Side-chain substitutions in a minibinder against a Maricaulaceae glyoxalase

A phenylalanine stood out on one strand of the target, a glyoxalase from Maricaulaceae, offering its ring to the binder amid a surface of leucine, valine and proline side chains. The starting design, a 63-residue minibinder, laid its first helix across this largely nonpolar patch. All structures and binding effects described here were predicted by computation, and none was measured in a laboratory.

Target sequence: MSGAVATFEIHTSDQAASAAFYEAAFGWSFVEHAFGDAVFWEIRTGSDAGAKGRMIKRMGPPPGEGAPVMGAIITVDVADLDAAMAAGLGAGGVEALPKFALPGVGWVGYLKDPDGNVVGLFQKDEGAA

Starting binder sequence: QPPTEREKDILFAFADYMVKFAYANGIKDVHDPENIKLLRRQATKASAEQFGVSEEEVKALFQ

Here is the predicted structure of the unmutated complex.
């Protein structure tokens, strides 16, 4: 019996805007799959490691300013956290929390995507202080 | 000395609490040093409680 995470979902009110953010920040791509009146977008991260994700249409309004974090936060490994944060900000993201060190482990930062979802960024760096 | 696996777990929990408290407190300016001090204090307390260690032990992980 495995407890591995089988998949994750990212919810969107504007797929094109959301996709542009994740493409800029992380180099992801999206593949549309239609089934009847339903649609979802397969997330291509460029890695076979880890769970594969889907982007789906949000049912209901996006979270408002100041809303608590709802659900789990996905944290994405990045090679260059400063570059990934800057790219996300340039593509419609908002800074949720600026970069800070986890000493001896690496650097973390947090963004909101254009739909208000919080996503974490992590750059491994044993020299972080 | 590199952090142990348990110390890494504490540090990642600290990061999680930092962002969760930023939104729970309704902080609008995450670059304000007073806001960052508040978040770090709250994250220290929460991660210490979660792992059954003292706040001083959590603070010691940050040089």
């Amino acid at each position: 019996m495995s407890g591995a995470v089988a998949t994750f979902e990212i919810h969107t009110s504007d797929q094109a805007a959301s996709a542009a953010f994740y493409e800029a920040a992380f180099g992801w791509s999206f593949v549309e799959h239609a089934f009847g009146d339903a649609v979802f977008w397969e997330i291509r991260t460029g890695s076979d490691a880890g769970a594969k994700g889907r982007m789906i249409k949000r049912m209901g309004p996006p979270p408002g300013e100041g809303a608590p974090v709802m659900g789990a936060i996905i944290t994405v490994d990045v090679a260059d956290l400063d570059a990934a944060m800057a790219a996300g900000l340039g593509a419609g993201g908002v800074e949720a929390l600026p970069k800070f060190a986890l000493p001896g482990v690496g650097w973390v930062g947090y963004l909101k995507d254009p739909d208000g979802n919080v996503v974490g960024l992590f750059q491994k760096d044993e020299g972080a202080a | 000395q590199p952090p142990t696996e348990r110390e890494k777990d504490i540090l990642f929990a600290f990061a999680d609490y930092m962002v969760k408290f930023a939104y729970a407190n309704g902080i609008k300016d995450v670059h304000d040093p007073e806001n960052i001090k508040l978040l770090r204090r709250q994250a220290t307390k929460a991660s210490a409680e979660q792992f059954g260690v003292s706040e001083e032990e959590v603070k010691a992980l940050f040089q």

That phenylalanine, Phe100, met the binder's Phe14, Ala15 and Met18. Throughout, residues numbered up to 63 belong to the binder and higher numbers to the target. Each candidate was made from, and compared with, the best design so far, called the parent.

1. The first candidate combined K28N and F62Y. Lys28, in a binder loop, had grazed the target's Glu65, while Phe62, in the third helix, had rested on Pro103. Predicted affinity was essentially unchanged, and the parent was kept. Asn28 made no lasting contact and Tyr62 only brushed Pro103. Gains elsewhere, such as Lys20 against Ile73, may have offset losses, such as Ala15 against Leu102.

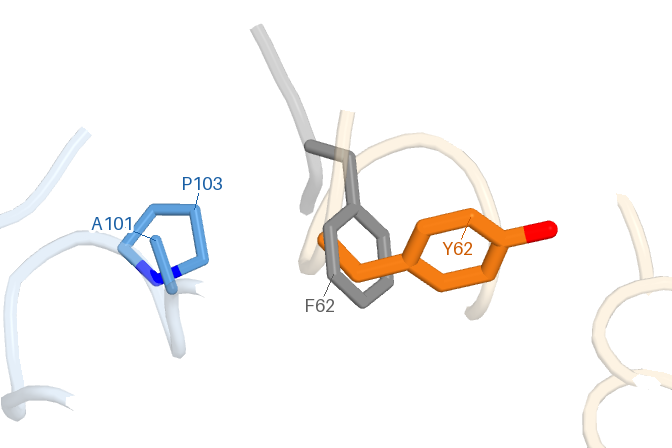
F62Y near the target's Ala101 and Pro103, with the old side chain in gray, the new one in orange and target residues in blue. Each close-up shows one of several predicted models, with close polar atoms joined by dashes; only those that persist from model to model count as bonds in the text.

2. E7D shortened an acidic side chain of the first helix that had no stable contact with the target. The substitution left predicted affinity about the same and was not retained. Asp7 was likewise unengaged, which probably explains the indifference.

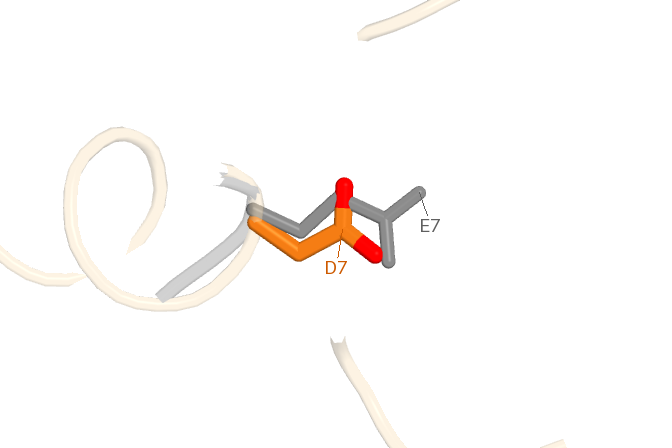
E7D, with no target residue near enough to be drawn.

3. M18W and V19L enlarged neighbours in the first helix, where Met18 had lain against the target's Leu97 and Phe100, and Val19 against Tyr110. Predicted affinity decreased sharply, and the pair was dropped. The binder could no longer be placed reliably on the target. Crowding is a plausible cause, although neither substitution was tested alone.

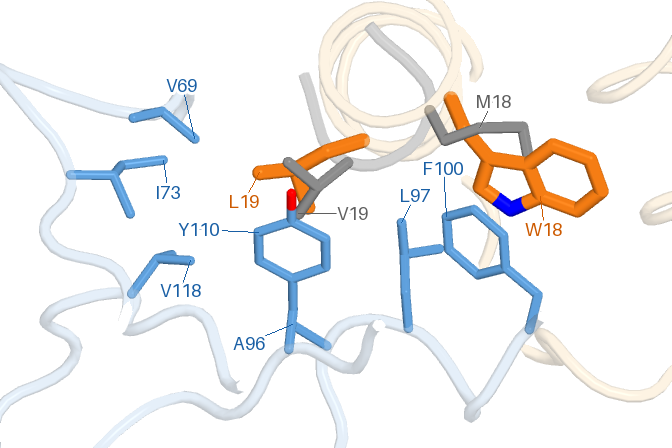
M18W and V19L with target residues including Leu97, Phe100 and Tyr110.

4. L11I and F12L altered an earlier stretch of that helix. Leu11 had touched the target's Leu102 and Pro103, and Phe12 had touched Leu102, Val105 and Phe122. A large decrease in predicted affinity left the parent in place. No dependable model of the complex emerged. Both new residues were still hydrophobic, suggesting that shape mattered at one or both positions.

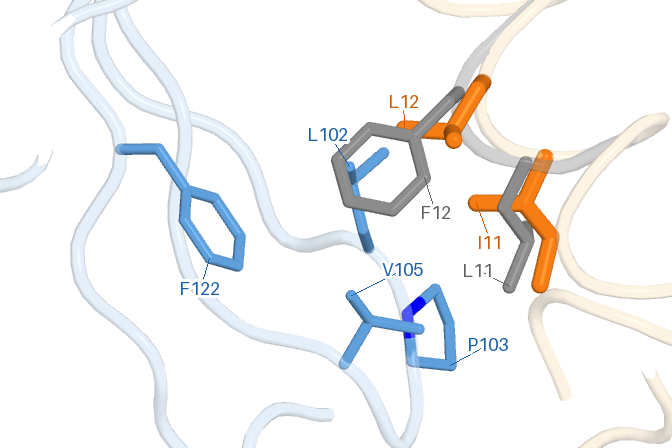
L11I and F12L beside the target's Leu102, Pro103, Val105 and Phe122.

5. V30W put tryptophan in place of a loop valine that had sat against the target's Leu97 and Pro98. Predicted affinity decreased, and the candidate was set aside. Its bound position was uncertain, perhaps because the bulky indole did not fit where valine had.

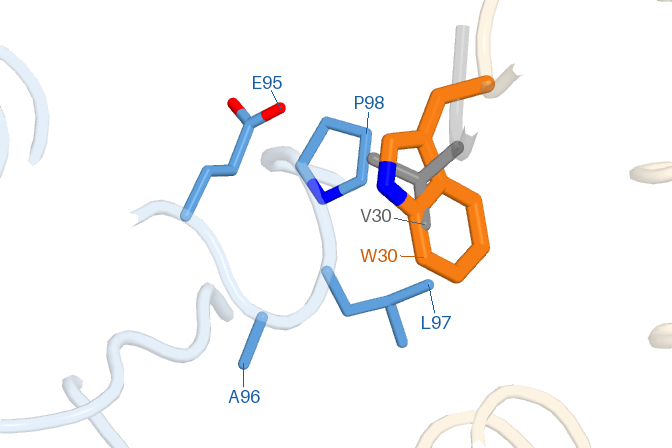
V30W beside target residues Glu95 to Pro98.

6. V30I added a single carbon to the same valine, next to Leu97 and Pro98. This time predicted affinity held steady, and the parent remained. Ile30 kept those contacts and also reached the target's Glu95 and Ala96. The position apparently tolerated modest growth without profiting from it.

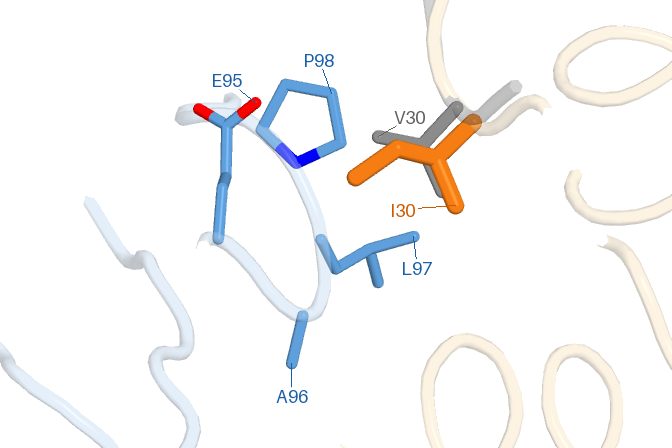
V30I beside target residues Glu95 to Pro98.

7. A15Q and F62N introduced amides where Ala15 had met the target's Phe100 and Leu102, and Phe62 had met Pro103. The result was a decrease in predicted affinity, so neither was kept. The modelling gave no trustworthy arrangement. A longer, polar side chain may have suited the nonpolar surroundings of Ala15 poorly, but its effect could not be separated from that of F62N.

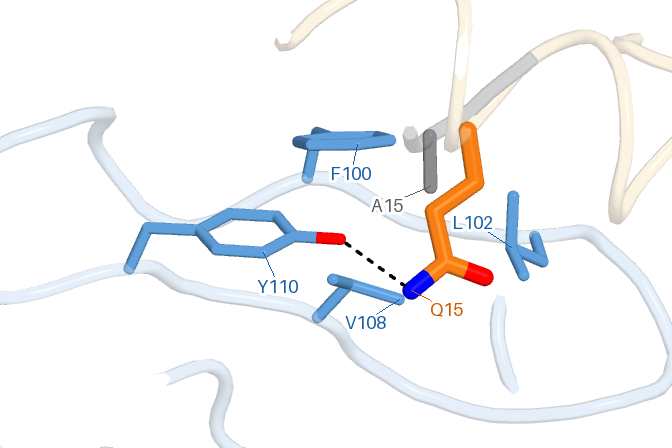
A15Q among the target's Phe100, Leu102, Val108 and Tyr110.

8. F62M exchanged the ring lying on the target's Pro103 for a flexible thioether. Predicted affinity hardly moved, and the parent stood. Met62 preserved the proline contact, which therefore did not seem to require an aromatic ring.

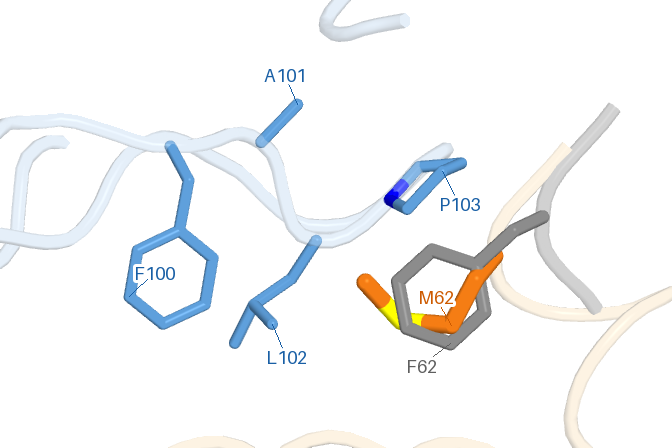
F62M near target residues Phe100 to Pro103.

9. L39V trimmed a residue of the second helix that had only skimmed the target's Leu97. There was no appreciable change in predicted affinity, and the substitution was not adopted. Val39 lacked any persistent contact, suggesting that the original one had contributed little.

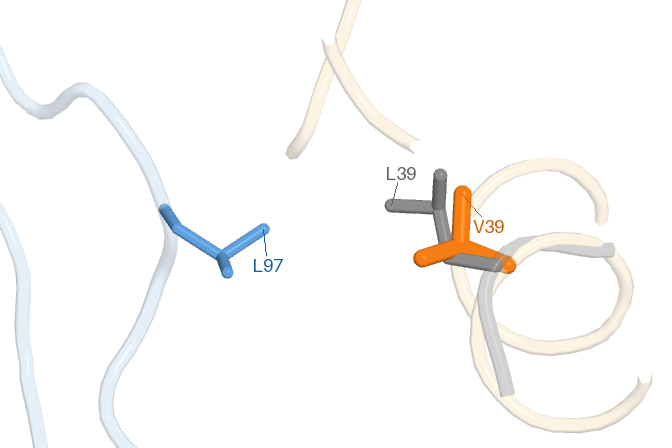
L39V near the target's Leu97.

10. Y23M was paired with I27V. Tyr23, in the first helix, had contacted the target's Val69, Lys112 and Val118, whereas the loop residue Ile27 had no regular partner. Predicted affinity increased greatly, and this candidate became the parent. Met23 retained the tyrosine's contacts and added Pro68 and Ala96, while Val27 remained unengaged. A flexible nonpolar chain may have followed this surface better than a rigid ring, although the gain could be assigned only to the pair.

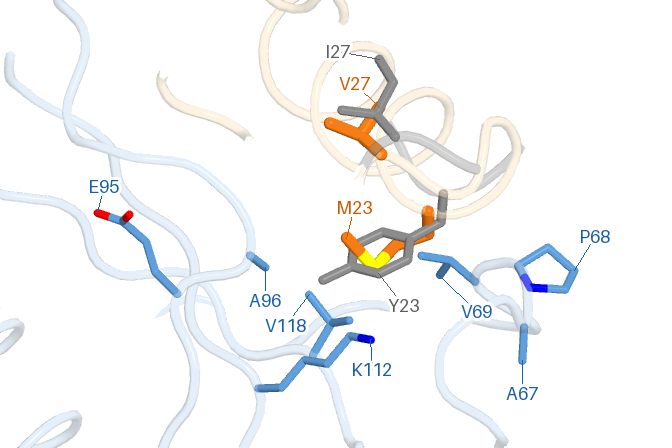
Y23M and I27V with target residues including Pro68, Val69, Ala96, Lys112 and Val118.

11. L11W enlarged a leucine that, in the new parent, leaned on the target's Leu102. Predicted affinity decreased steeply, and leucine was retained. The candidate had no convincing bound position. Together with candidate 4, this hinted that the site favored the size and shape of leucine.

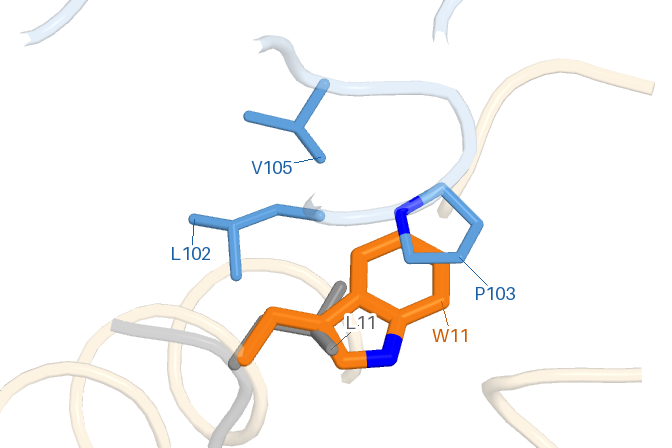
L11W beside the target's Leu102, Pro103 and Val105.

12. D16V and H31Y came next. Asp16, in the first helix, had lightly touched the target's Tyr110. His31, in the loop, had hydrogen-bonded to Glu95 and lain against both it and Pro98. The pair decreased predicted affinity greatly and was discarded. Val16 and Tyr31 reproduced the old contacts, hydrogen bond included, so the contacts did not explain the loss.

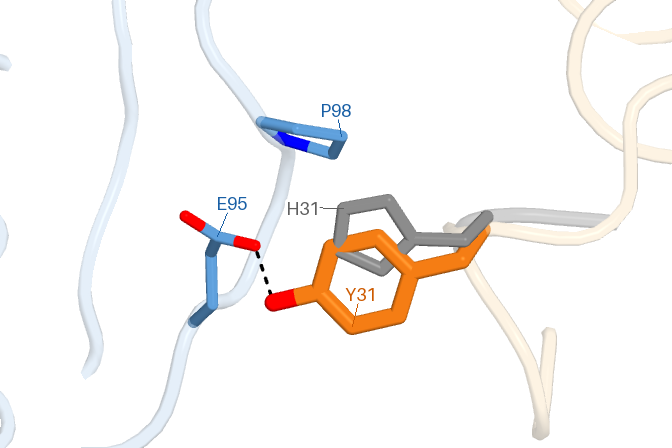
H31Y beside the target's Glu95 and Pro98.

13. K8Y was combined with F62M. Lys8, in the first helix, had just reached the target's Val105, and Phe62 still rested on Pro103. Predicted affinity decreased, leaving the parent unchanged. Tyr8 settled against Val105, and Met62 against both Leu102 and Pro103, fuller contacts that offered no reason for the decrease.

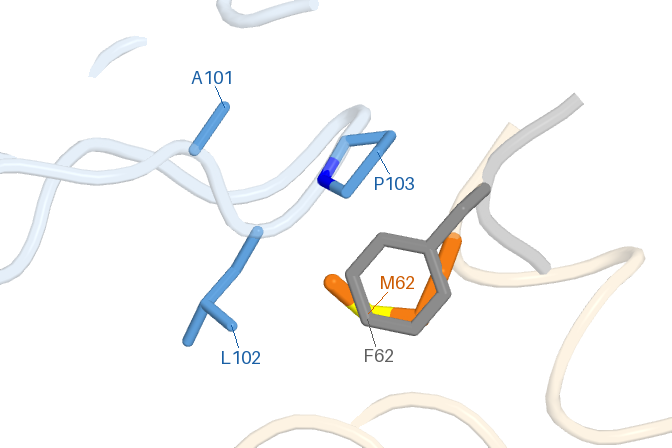
F62M near the target's Ala101, Leu102 and Pro103.

14. F12A removed the ring that had engaged the target's Leu102, Val105 and Phe122. A decrease in predicted affinity followed, and phenylalanine stayed. Ala12 maintained none of these contacts, so lost hydrophobic packing was the likely cause.

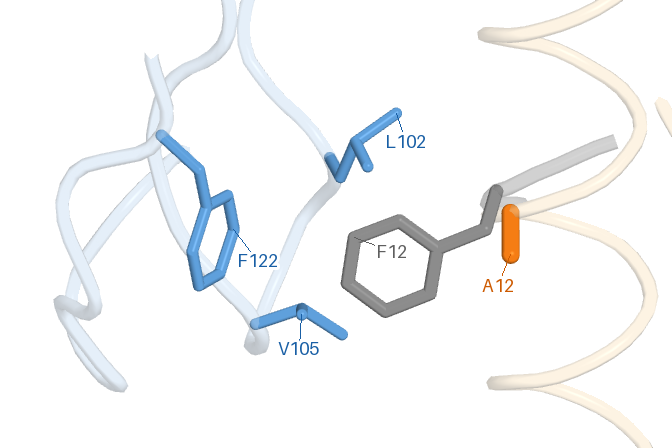
F12A facing the target's Leu102, Val105 and Phe122.

15. K20R replaced a lysine of the first helix that had made only glancing contact with the target's Val69. Predicted affinity increased, and the substitution was carried forward in a new parent. Arg20 lay against Val69 and Ile73 and hydrogen-bonded to the backbone of Gly71, while the binder's Ala15 gained contact with Tyr110. Since the charge was conserved, arginine's reach and hydrogen-bonding guanidinium group probably suited this target loop better.

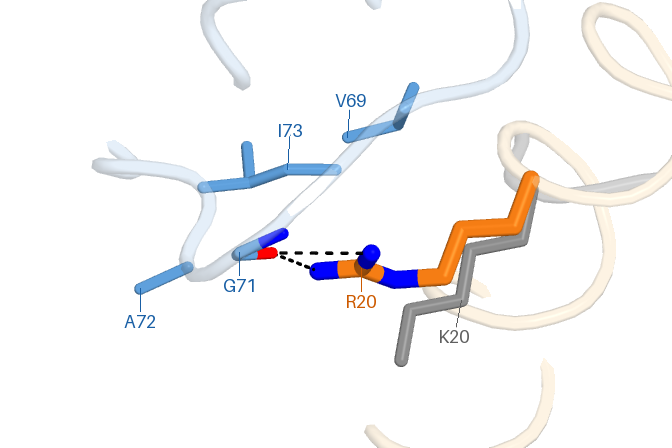
K20R beside the target's Val69, Gly71, Ala72 and Ile73.

16. M23H placed an imidazole where methionine had touched the target's Pro68, Val69, Ala96, Lys112 and Val118. Predicted affinity decreased by a wide margin, and methionine was kept. His23 gained a hydrogen bond to Lys112 and still met Val69, but lost Pro68, Ala96 and Val118. Neither that bond nor a new one from Arg20 to the Val69 backbone appeared to repay the lost nonpolar packing.

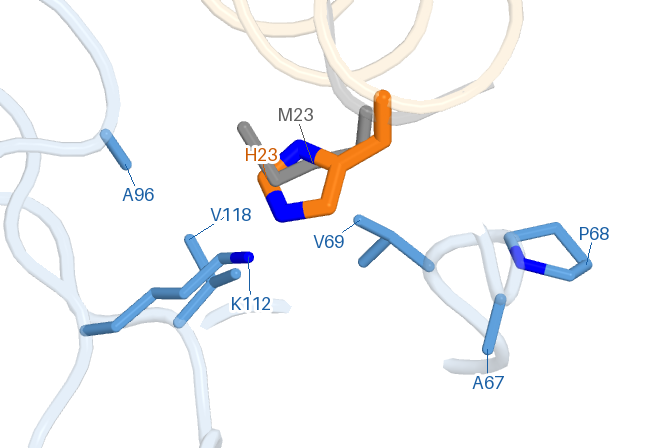
M23H with target residues including Pro68, Val69, Ala96, Lys112 and Val118.

17. K8Y was made alone, replacing the lysine that grazed the target's Val105. It decreased predicted affinity and was not carried forward. Both Tyr8 and the binder's Pro3 now lay against Val105, but Ala15 lost Tyr110. The ring may have shifted the helix, though the contacts did not establish this. K8Y could also have accounted for the decrease in candidate 13.

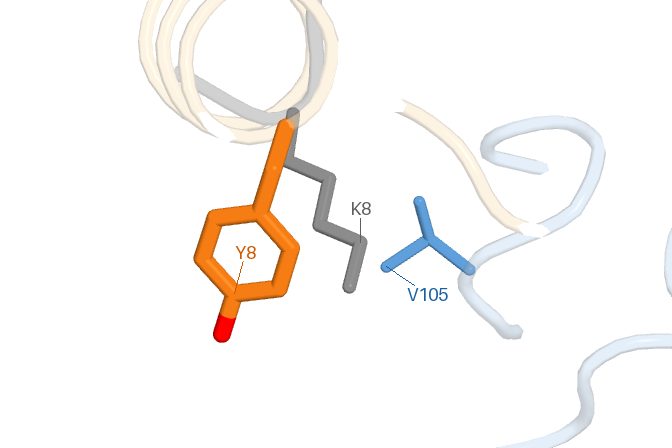
K8Y beside the target's Val105.

18. A22I introduced a branched side chain into the first helix, where alanine had scarcely touched the target's Ala96 and Leu97. The decrease in predicted affinity was large, and the parent was retained. Ile22 engaged those residues no more closely, while Met23 lost Ala96 and both Val30 and His31 lost their packing against Glu95. The added bulk probably pushed neighbouring binder residues away from the strand.

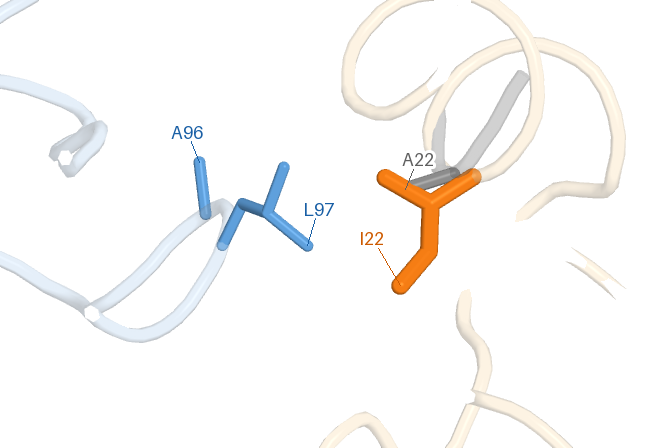
A22I facing the target's Ala96 and Leu97.

The best design overall was candidate 15, which carried K20R, Y23M and I27V. Its predicted affinity was greatly increased over that of the starting design, and its interface was modelled with confidence.

Final binder sequence: QPPTEREKDILFAFADYMVRFAMANGVKDVHDPENIKLLRRQATKASAEQFGVSEEEVKALFQ

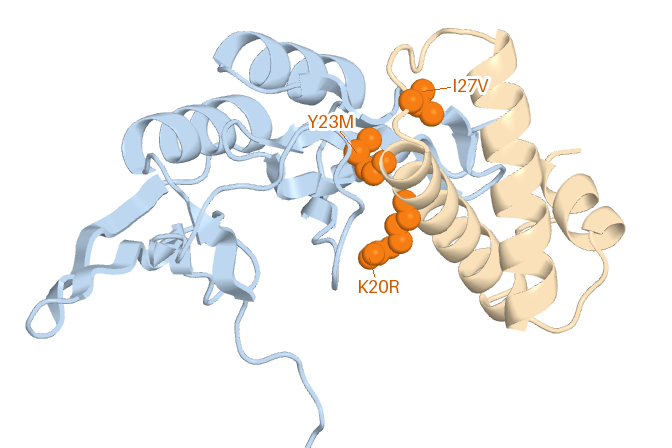
The whole final complex, with the target in pale blue, the binder in pale orange and side chains that differ from the start as orange spheres.

Against this target, the predictions favored a first helix with a closely fitted hydrophobic face. The binder's Leu11 and Phe12 covered the region around Leu102, its Phe14, Ala15 and Met18 surrounded Phe100, and its Val19 met Leu97 and Tyr110. Single substitutions supported leucine at position 11, a large nonpolar ring at 12, a small residue at 22 and a flexible nonpolar chain at 23. They also favored arginine at 20, where it reached the target's backbone at Gly71. The case for keeping Ala15, Asp16, Met18, Val19 and His31 rested on paired substitutions and was less certain.

Beyond that helix, binder position 30 accepted valine or isoleucine beside Pro98, His31 supplied a hydrogen bond to Glu95, and position 62 accepted phenylalanine or methionine against Pro103. The predictions disfavored tryptophan at 11 or 30, tyrosine at 8, alanine at 12, isoleucine at 22 and histidine at 23. An extra contact or hydrogen bond was not enough by itself, and predicted affinity increased only in candidates that added contacts while largely preserving the existing nonpolar fit.